Researcher: The target is isoform 2 of the mammalian UDP-N-acetylglucosamine transferase subunit ALG13, and the binder is a nanobody. Both are numbered sequentially, without an antibody numbering scheme.

Target sequence: MKCVFVTVGTTSFDDLIACVSAPDSLQKIESLGYNRLILQIGRGTVVPEPFSTESFTLDVYRYKDSLKEDIQKADLVISHAGAGSCLETLEKGKPLVVVINEKLMNNHQLELAKQLHKEGHLFYCTCSTLPGLLQSMDLSTLKCYPPGQPEKFSAFLDKVVGLQK

Starting nanobody: QVQLVESGGGSVQAGGSLRLSCAASGSISSMYIVGWYRQAPGKQRELVAAIIGETLPFYADFVKGRFTISRDNAKNTVYLQMNSLKPEDTAVYYCKAVKLSEDSLFDWDAYWGQGTQVTVSS

Folding the sequences together gives this model.
């Protein structure tokens, strides 16, 4: 039993929810060996209909008191760029894909994210690149903040700390 | 505003131990990264150790298992236990706390302490 957990915290990230719940994306996720997708949608307005088949389950919810249980049972976490969900995922040693919500970022933040990504300090994608990432993922060597490599996230944090406003 | 106050520095002979403390004026549980940096004379400031989130430690390569960072949220304090000290560890040690935004990893506030001197004699 393999689960993908998608979280947007308390925010609205309709583009991400629409992207991961699209039929093509669901087919890709199942083809990678996952049989469950949990969407934590916050205050978003895109609300996919939950369903369950013999081979795949889609669950949807807005909020829980804590994301810890869903992160713990996930085999992959796809998260907005929020500190809470990202750090919790890394603390539990789960594979993490960070999806940037460009609508919430100013030009300086976008240029910083691009530069950190180019330097190998940050793994992220956008909604336009996420379907391709899902298709190309090697589940045995997933490299978006892989389990047991906190030093890659620490290198990102060192750059963030060193680039003080 | 959060204020950070370091203590526990001093002079020791090589092989000795020191425990540094970083006390925060506000709730440290809201600080996503808390760590120690050091600056030796004539060198750039460098990261020594940090706690990411509540439990995830990071250590610079030069630490080599000699230092241990820990966090006590009830006391609003982060500790650096420094064992097997070498003359090369002589520096001013600074505490830094970073509060990341709930909604963005790219929006943060950072707070520095004033530093505490560590001197290791051969």
């Amino acid at each position: 039993m393999k689960c993908v957990f998608v979280t947007v915290g308390t925010t609205s990230f309709d583009d991400l929810i629409a992207c991961v719940s699209a039929p093509d994306s669901l087919q890709k996720i199942e083809s990678l060996g996952y049989n469950r997708l949990i969407l934590q949608i916050g205050r978003g307005t895109v609300v996919p209909e939950p369903f369950s088949t013999e081979s795949f389950t889609l669950d949807v919810y807005r909020y829980k008191d804590s994301l810890k249980e869903d992160i713990q049972k996930a085999d992959l976490v796809i998260s907005h760029a929020g500190a809470g969900s990202c750090l919790e995922t890394l603390e539990k040693g789960k594979p993490l894909v960070v999806v940037i919500n460009e609508k919430l970022m100013n030009n300086h933040q976008l240029e910083l994210a691009k530069q950190l990504h180019k330097e190998g300090h940050l793994f992220y994608c956008t909604c336009s690149t996420l379907p391709g990432l899902l298709q190309s993922m090697d589940l045995s060597t997933l490299k978006c903040y892989p389990p047991g490599q906190p030093e890659k996230f620490s290198a990102f944090l060192d750059k963030v700390v060193g680039l003080q406003k | 505003q959060v204020q950070l106050v370091e203590s526990g520095g001093g002079s020791v002979q090589a092989g000795g131990s020191l425990r540094l403390s970083c006390a925060a004026s506000g709730s440290i549980s809201s600080m996503y990264i808390v760590g120690w940096y050091r600056q030796a004379p004539g060198k750039q400031r460098e990261l020594v150790a940090a706690i990411i989130g509540e439990t995830l430690p990071f250590y610079a390569d030069f630490v080599k298992g000699r230092f241990t960072i820990s966090r006590d949220n009830a006391k609003n304090t982060v500790y650096l236990q420094m064992n097997s000290l070498k003359p090369e560890d002589t520096a001013v040690y600074y505490c830094k706390a970073v509060k990341l935004s709930e909604d963005s990893l790219f929006d943060w506030d950072a707070y520095w302490g004033q530093g505490t001197q560590v001197t290791v004699s051969s």

What is the site like?

Modeller: It is largely helical, with target Ala83, Leu87, Phe156, Leu157 and Val161 offering nonpolar surface and Glu91 accepting hydrogen bonds. All structures and outcomes here are predictions, with no measurements behind them. Each round is compared with the parent, the best design so far.

Researcher: Round one makes the binder replacements p.Glu54Asp, p.Lys96Phe and p.Leu100Phe. Glu54's backbone bonds to target Glu91. In CDR3, Lys96 meets target Val161, and Leu100 touches Ala83 and Leu157.

Modeller: This variant ranks far higher and becomes the parent. Asp54 keeps the bond, Phe96 covers target Leu157 and Val161, and Phe100 lies against Ala83, Leu87 and Phe156. The rings probably bury this greasy surface better, though individual contributions are unresolved.

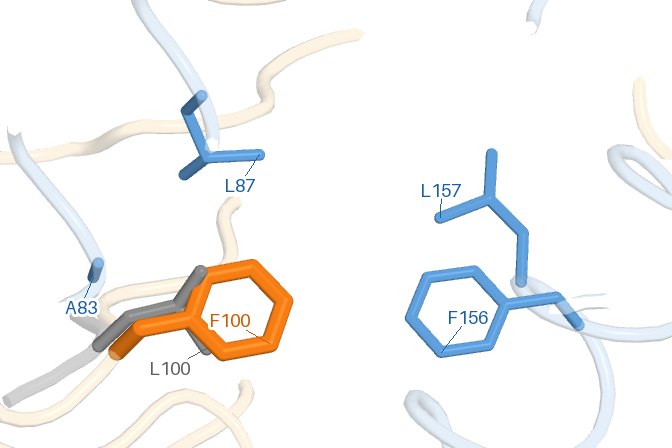
Replacement p.Leu100Phe beside target Ala83, Leu87, Phe156 and Leu157, with the old side chain gray, the new orange and target residues blue. Each close-up shows one of several predicted models, with close polar atoms joined by dashes; the text goes by what most predictions agree on, which may be fewer bonds.

Researcher: What about p.Thr55Gln, p.Phe100Trp and p.Phe106Tyr? Thr55 bonds to target Glu91 through backbone and side chain, Phe100 sits as described, and Phe106 nestles among target Ile100, Met105, Leu112, Leu116 and Leu122.

Modeller: They underperform badly in silico. Trp100 adds target Val160, but Gln55 keeps only the backbone bond and Tyr106 leaves those hydrophobic neighbours, perhaps because its hydroxyl is costly to bury.

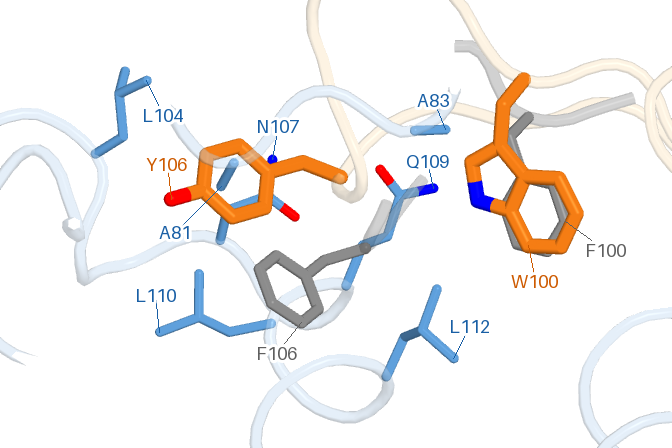
Replacements p.Phe106Tyr and p.Phe100Trp with target Ala83, Gln109, Leu110 and Leu112.

Researcher: Next come p.Thr55Ile, p.Asp103Ile and p.Trp108Glu. Thr55 holds target Glu91, Asp103 grazes Ala81 and Gly82, and Trp108 rests on Leu112 and Val160, also bonding to the latter's backbone.

Modeller: By the model, binding is far less likely, and no reliable placement emerges. Isoleucine lacks threonine's hydroxyl and glutamate puts charge against nonpolar surface; either could contribute.

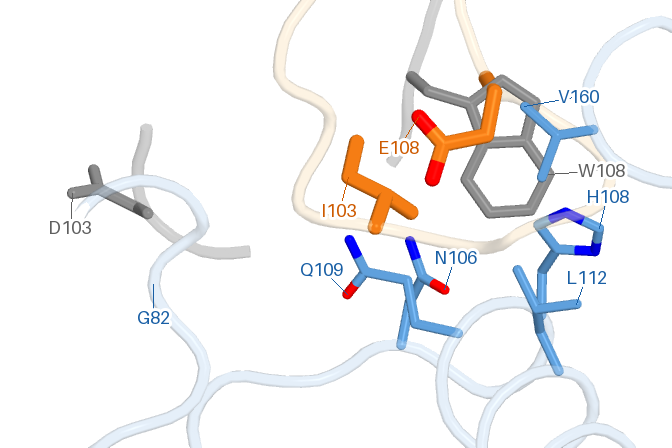
Replacements p.Trp108Glu and p.Asp103Ile, laid onto the parent's pose, near target Gly82, Leu112 and Val160.

Researcher: And p.Thr55Tyr with p.Ser104Asp? Besides Thr55's hold on target Glu91, this affects Ser104's light contact with target Ala81 through Ala83 and Gln109.

Modeller: The pair ranks much lower. Asp104 bonds to target Gln109, while Tyr55 leans on Glu91 without the side-chain hydrogen bond. That loss may outweigh the gain.

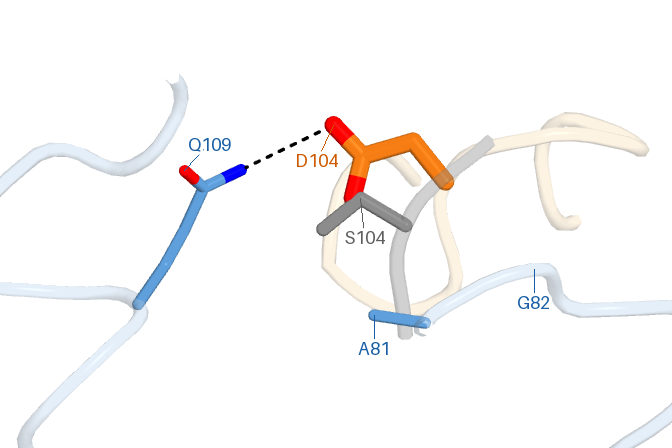
Replacement p.Ser104Asp near target Ala81, Gly82 and Gln109.

Researcher: Round five tries p.Asp54Glu, p.Phe58Tyr and p.Phe100Met. Asp54's backbone binds target Glu91, Phe58 touches Pro146, Pro150 and Phe153, and Phe100 spans Ala83, Leu87 and Phe156.

Modeller: It falls far down the ranking. Glu54 and Tyr58 preserve their contacts, and Tyr58 adds a bond to target Pro150's backbone. Met100 reaches only target Leu87, suggesting that a flexible chain fills the space less well than a ring.

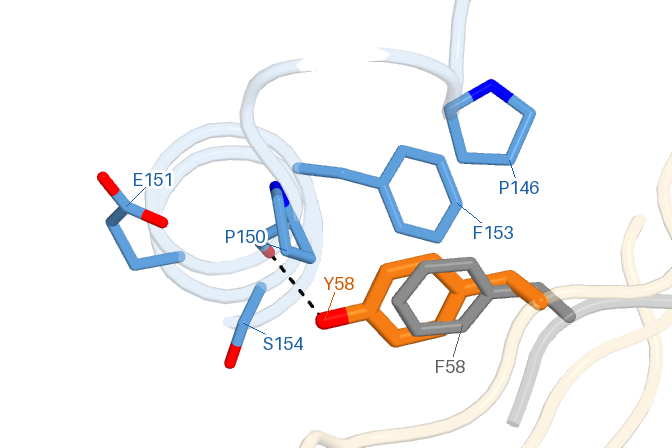
Replacement p.Phe58Tyr beside target Pro146, Pro150 and Phe153.

Researcher: How do p.Thr55Ile, p.Phe100Tyr and p.Ala110Val fare? Thr55 and Phe100 have those same partners, and Ala110 touches target Val161.

Modeller: They greatly underperform in silico, leaving the docking uncertain. A missing hydroxyl at binder position 55, a buried one at 100 or crowding at 110 might be responsible.

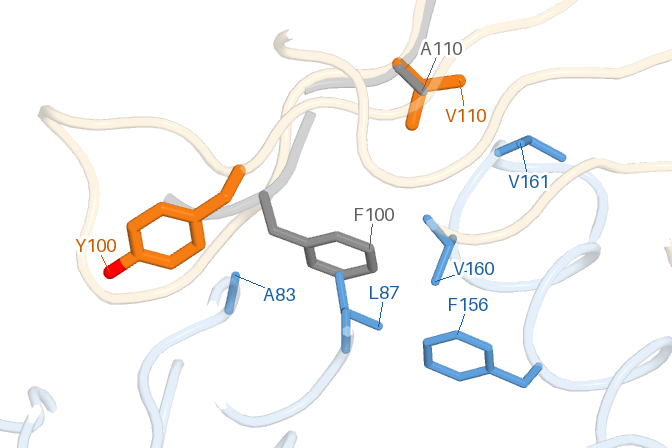
Replacements p.Phe100Tyr and p.Ala110Val, laid onto the parent's pose, near target Leu87, Phe156 and Val161.

Researcher: Consider p.Tyr32Gly, p.Asp103Leu and p.Phe106Ser. Tyr32, in CDR1, covers target Ala83, Gly84 and Leu87. Asp103 skims Ala81 and Gly82, and Phe106 fills its hydrophobic niche.

Modeller: This design ranks lower, and its pose moves. Leu103 finds target Thr10 and Arg43, but Gly32 has no stable partner and Ser106 only brushes Asn106. Removing two rings plausibly sacrifices too much packing.

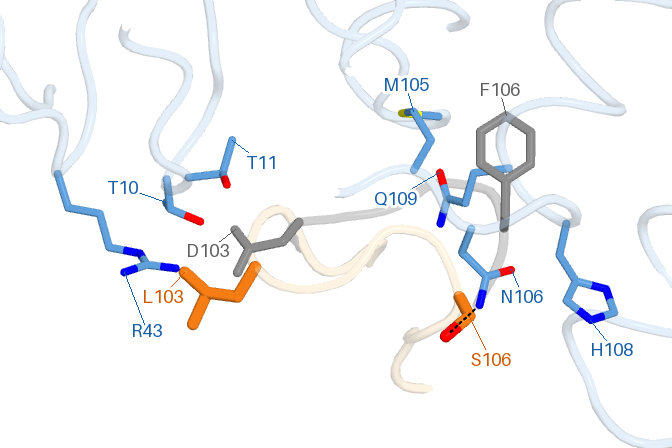
Replacements p.Phe106Ser and p.Asp103Leu with target Thr10, Arg43, Met105 and Asn106.

Researcher: Round eight combines p.Ile33Met, p.Ser101Val and p.Ser104Gln. Ile33 contacts target Leu157, while both serines lie loosely near Ala83.

Modeller: The model finds it much less likely to bind and cannot place it with confidence. Larger side chains might disturb CDR3, but the contacts offer no clear explanation.

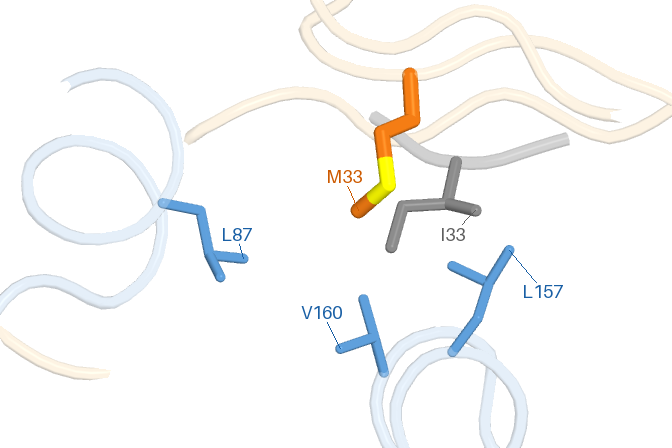
Replacement p.Ile33Met near target Leu87, Leu157 and Val160.

Researcher: Then p.Tyr32Asn, p.Leu105Lys and p.Trp108Phe? Tyr32 covers target Ala83, Gly84 and Leu87. Leu105 touches Ala83 and Cys86 and pairs backbones with Ala81, while Trp108 sits on Leu112 and Val160.

Modeller: The combination outperforms the parent in silico and takes its place. The pose shifts: Asn32 hardly meets the target, binder Ile33 and Ile52 now reach target Leu87, and Phe108 touches His108 and Val160. Lys105 lies on target Leu104, near the like-charged Arg43. That charge should be unfavourable, so the gain may come from the overall rearrangement.

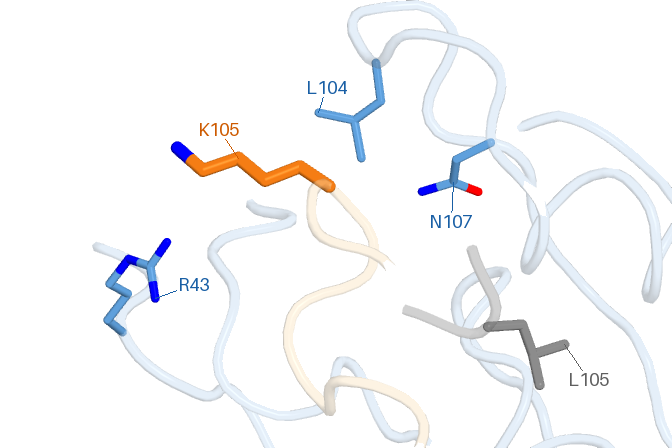
Replacement p.Leu105Lys, with the old binder laid onto the new pose, near target Arg43, Leu104 and Asn107.

Researcher: From that parent come p.Ile52Tyr, p.Phe100Leu and p.Ser104Asp. Ile52 touches target Leu87, Tyr145 and Phe153. Phe100 meets Ala83, Leu87, Gln109 and Phe156, and Ser104 now bonds to His80 and Asn107.

Modeller: The result ranks far lower, with no dependable pose. Tyrosine may crowd its neighbours, leucine may underfill its space, and aspartate may disrupt serine's bonding.

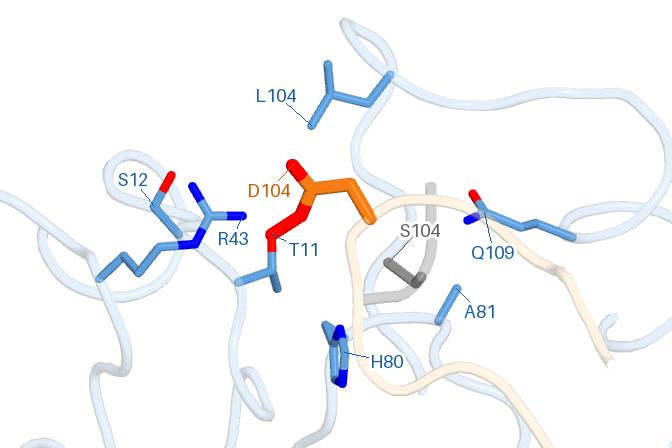
Replacement p.Ser104Asp near target Arg43, His80 and Leu104.

Researcher: What of p.Asn32Arg, p.Ser101Thr and p.Glu102Tyr? Asn32 grazes target Gly84, Ser101's backbone bonds to Gln109, and Glu102 pairs backbones with Thr10.

Modeller: Predicted binding becomes far less likely, and the arrangement is unresolved. All three add bulk, which the closely fitted CDR3 in particular may not accommodate.

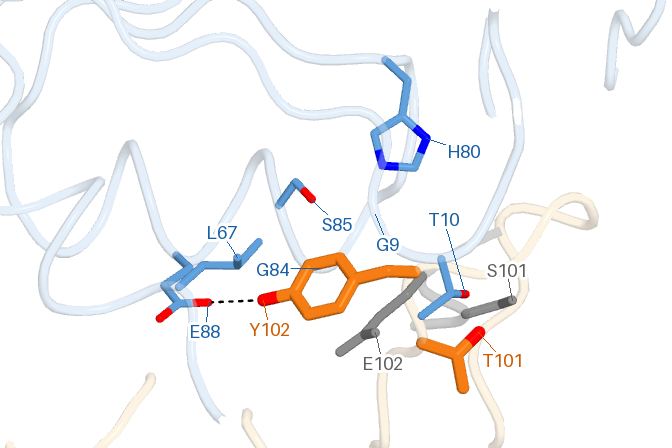
Replacements p.Glu102Tyr and p.Ser101Thr with target Thr10, His80, Gly84 and Ser85.

Researcher: Round twelve has p.Asp54Asn and p.Asp107Gln. Asp54 now forms a salt bridge with target Lys68, and Asp107 hydrogen-bonds to target His108 and Gln109.

Modeller: It underperforms heavily in silico and yields no trustworthy complex. Neutral amides cannot form salt bridges and may bond differently, so one or both carboxylates probably matter.

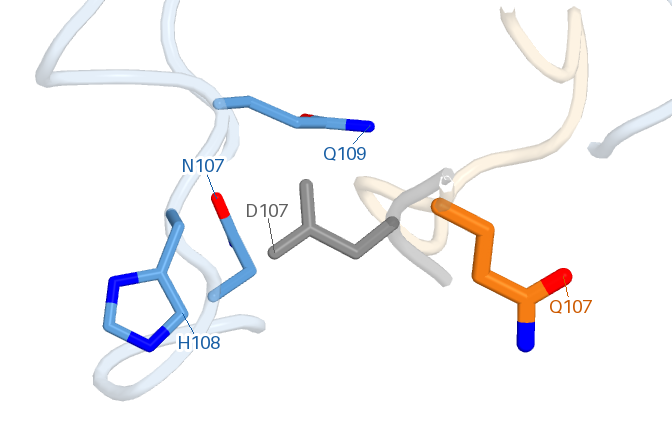
Replacement p.Asp107Gln beside target Asn107, His108 and Gln109.

Researcher: And p.Pro57Thr with p.Phe96Lys? Pro57 has no lasting target contact, whereas Phe96 covers target Leu157 and Val161.

Modeller: These rank much lower, without a credible pose. Lysine returns charge to a hydrophobic patch, consistent with round one, although losing proline could also loosen CDR2.

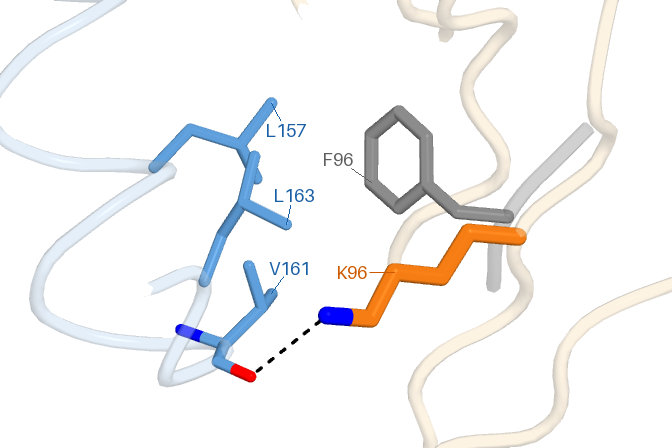
Replacement p.Phe96Lys near target Leu157, Val161 and Leu163.

Researcher: Next are p.Phe58Tyr, p.Phe100Leu and p.Ser104Asp. Phe58 rests on target Pro150 and Phe153, Phe100 spans Ala83, Leu87, Gln109 and Phe156, and Ser104 bonds to His80 and Asn107.

Modeller: This variant is far less likely to bind, by the model. Tyr58 keeps its partners, but Leu100 reaches only target Ala83 and Gly84, and Asp104 trades its bonds for contact with Leu104. Those losses seem the likeliest causes.

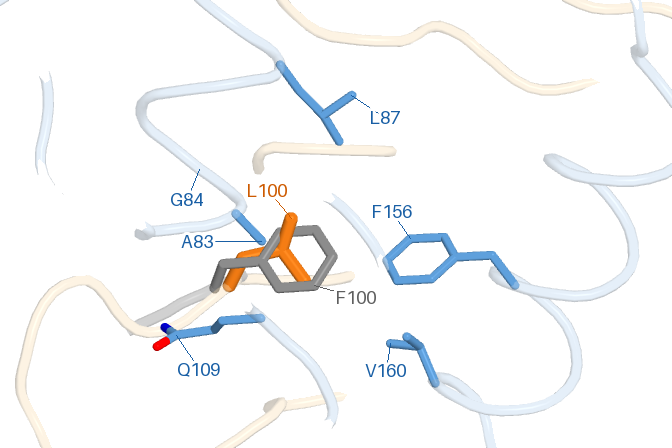
Replacement p.Phe100Leu with target Ala83, Gly84, Leu87 and Phe156.

Researcher: How about p.Ala50Leu, p.Phe96Tyr and p.Ser101Gly? Ala50 just reaches target Leu157, Phe96 covers Leu157 and Val161, and Ser101's backbone bonds to Gln109.

Modeller: Their rank drops sharply, and the model settles on no convincing placement. Extra bulk around target Leu157 or a floppier CDR3 could explain it.

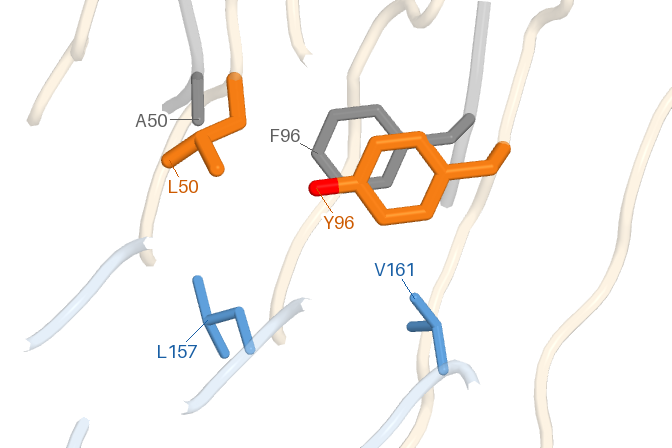
Replacements p.Phe96Tyr and p.Ala50Leu beside target Leu157 and Val161.

Researcher: Round sixteen brings p.Glu102Gln, p.Asp103Tyr and p.Phe106Trp. Glu102 pairs with target Thr10. Asp103 bonds to Thr10 and Thr11 and forms a salt bridge with Arg43, and Phe106's backbone bonds to Asn107 and Gln109.

Modeller: In silico it underperforms by a wide margin. Gln102 gains a bond to target Ser85, but Tyr103 merely lies against Thr10 and Arg43, and Trp106 touches only Asn106. Packing apparently fails to compensate for the lost polar network.

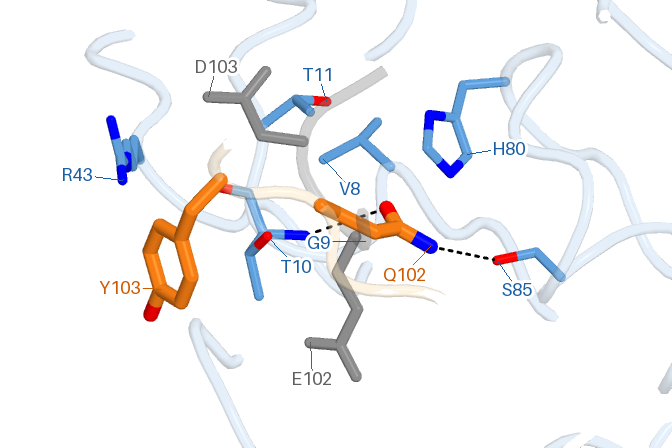
Replacements p.Glu102Gln and p.Asp103Tyr with target Thr10, Thr11, Arg43 and Ser85.

Researcher: What happens with p.Ser104Thr and p.Phe108Trp? Ser104 bonds to target His80 and Asn107, and Phe108 touches target His108 and Val160.

Modeller: The pair ranks higher and is carried forward. Thr104 only brushes target Thr11 and Leu104, while Trp108 adds contact with Gln109 and a bond to Val160's backbone. Binder Glu102 also gains a bond to target Ser85. The indole's NH, which phenylalanine lacks, may help, though neither replacement is isolated.

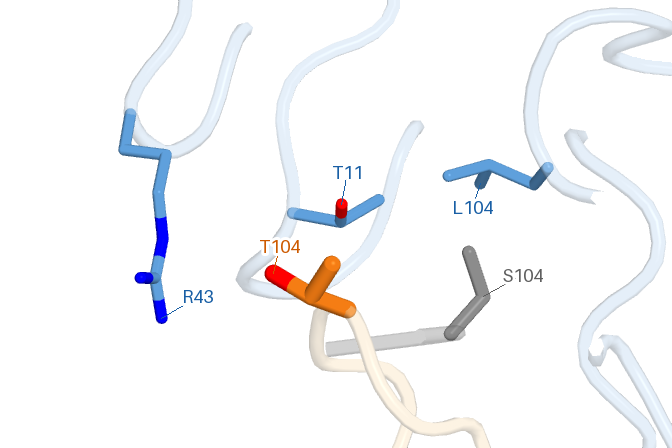
Replacement p.Ser104Thr, with the old binder laid onto the new pose, near target Thr11, Arg43 and Leu104.

Researcher: Which design is best overall?

Modeller: That one, which ranks far above the start and has a confidently predicted interface. It carries p.Tyr32Asn, p.Glu54Asp, p.Lys96Phe, p.Leu100Phe, p.Ser104Thr and p.Leu105Lys, with Trp108 restored.

Final nanobody: QVQLVESGGGSVQAGGSLRLSCAASGSISSMNIVGWYRQAPGKQRELVAAIIGDTLPFYADFVKGRFTISRDNAKNTVYLQMNSLKPEDTAVYYCFAVKFSEDTKFDWDAYWGQGTQVTVSS

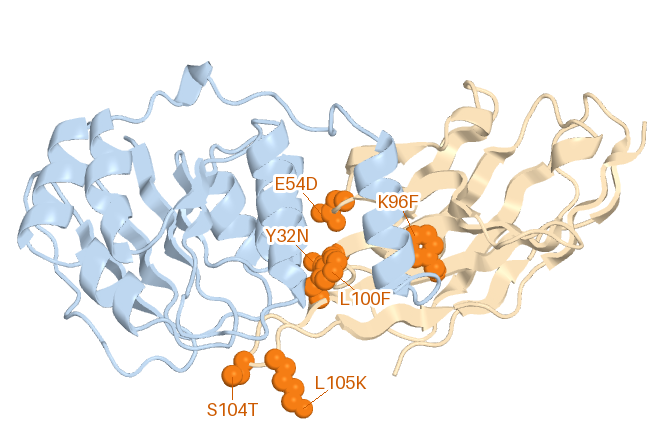
The whole final complex, target pale blue and binder pale orange, with side chains that differ from the start as orange spheres.

Researcher: So what does this target want from a binder?

Modeller: The predictions favor broad hydrophobic cover of target Leu87, Phe153 and Phe156 through Leu163. Binder Phe96, Phe100 and Trp108 supply aromatic rings, supported by Ile33, Ile52, Phe58 and framework Tyr37 and Trp112.

Around that core, they favor well-placed polar groups: binder Asp54 against target Lys68, Thr55's hydroxyl at Glu91, and Glu102 at His80 and Ser85. The CDR3 backbone bonds to target Thr10 and Gln109, with binder Phe106 packed alongside.

They disfavor variants that put charge at binder positions 96 or 108, replace Thr55, Phe100 or Phe106, place aspartate at 104, or neutralize Asp54 and Asp107 together. Since replacements always come in groups, each preference remains an inference.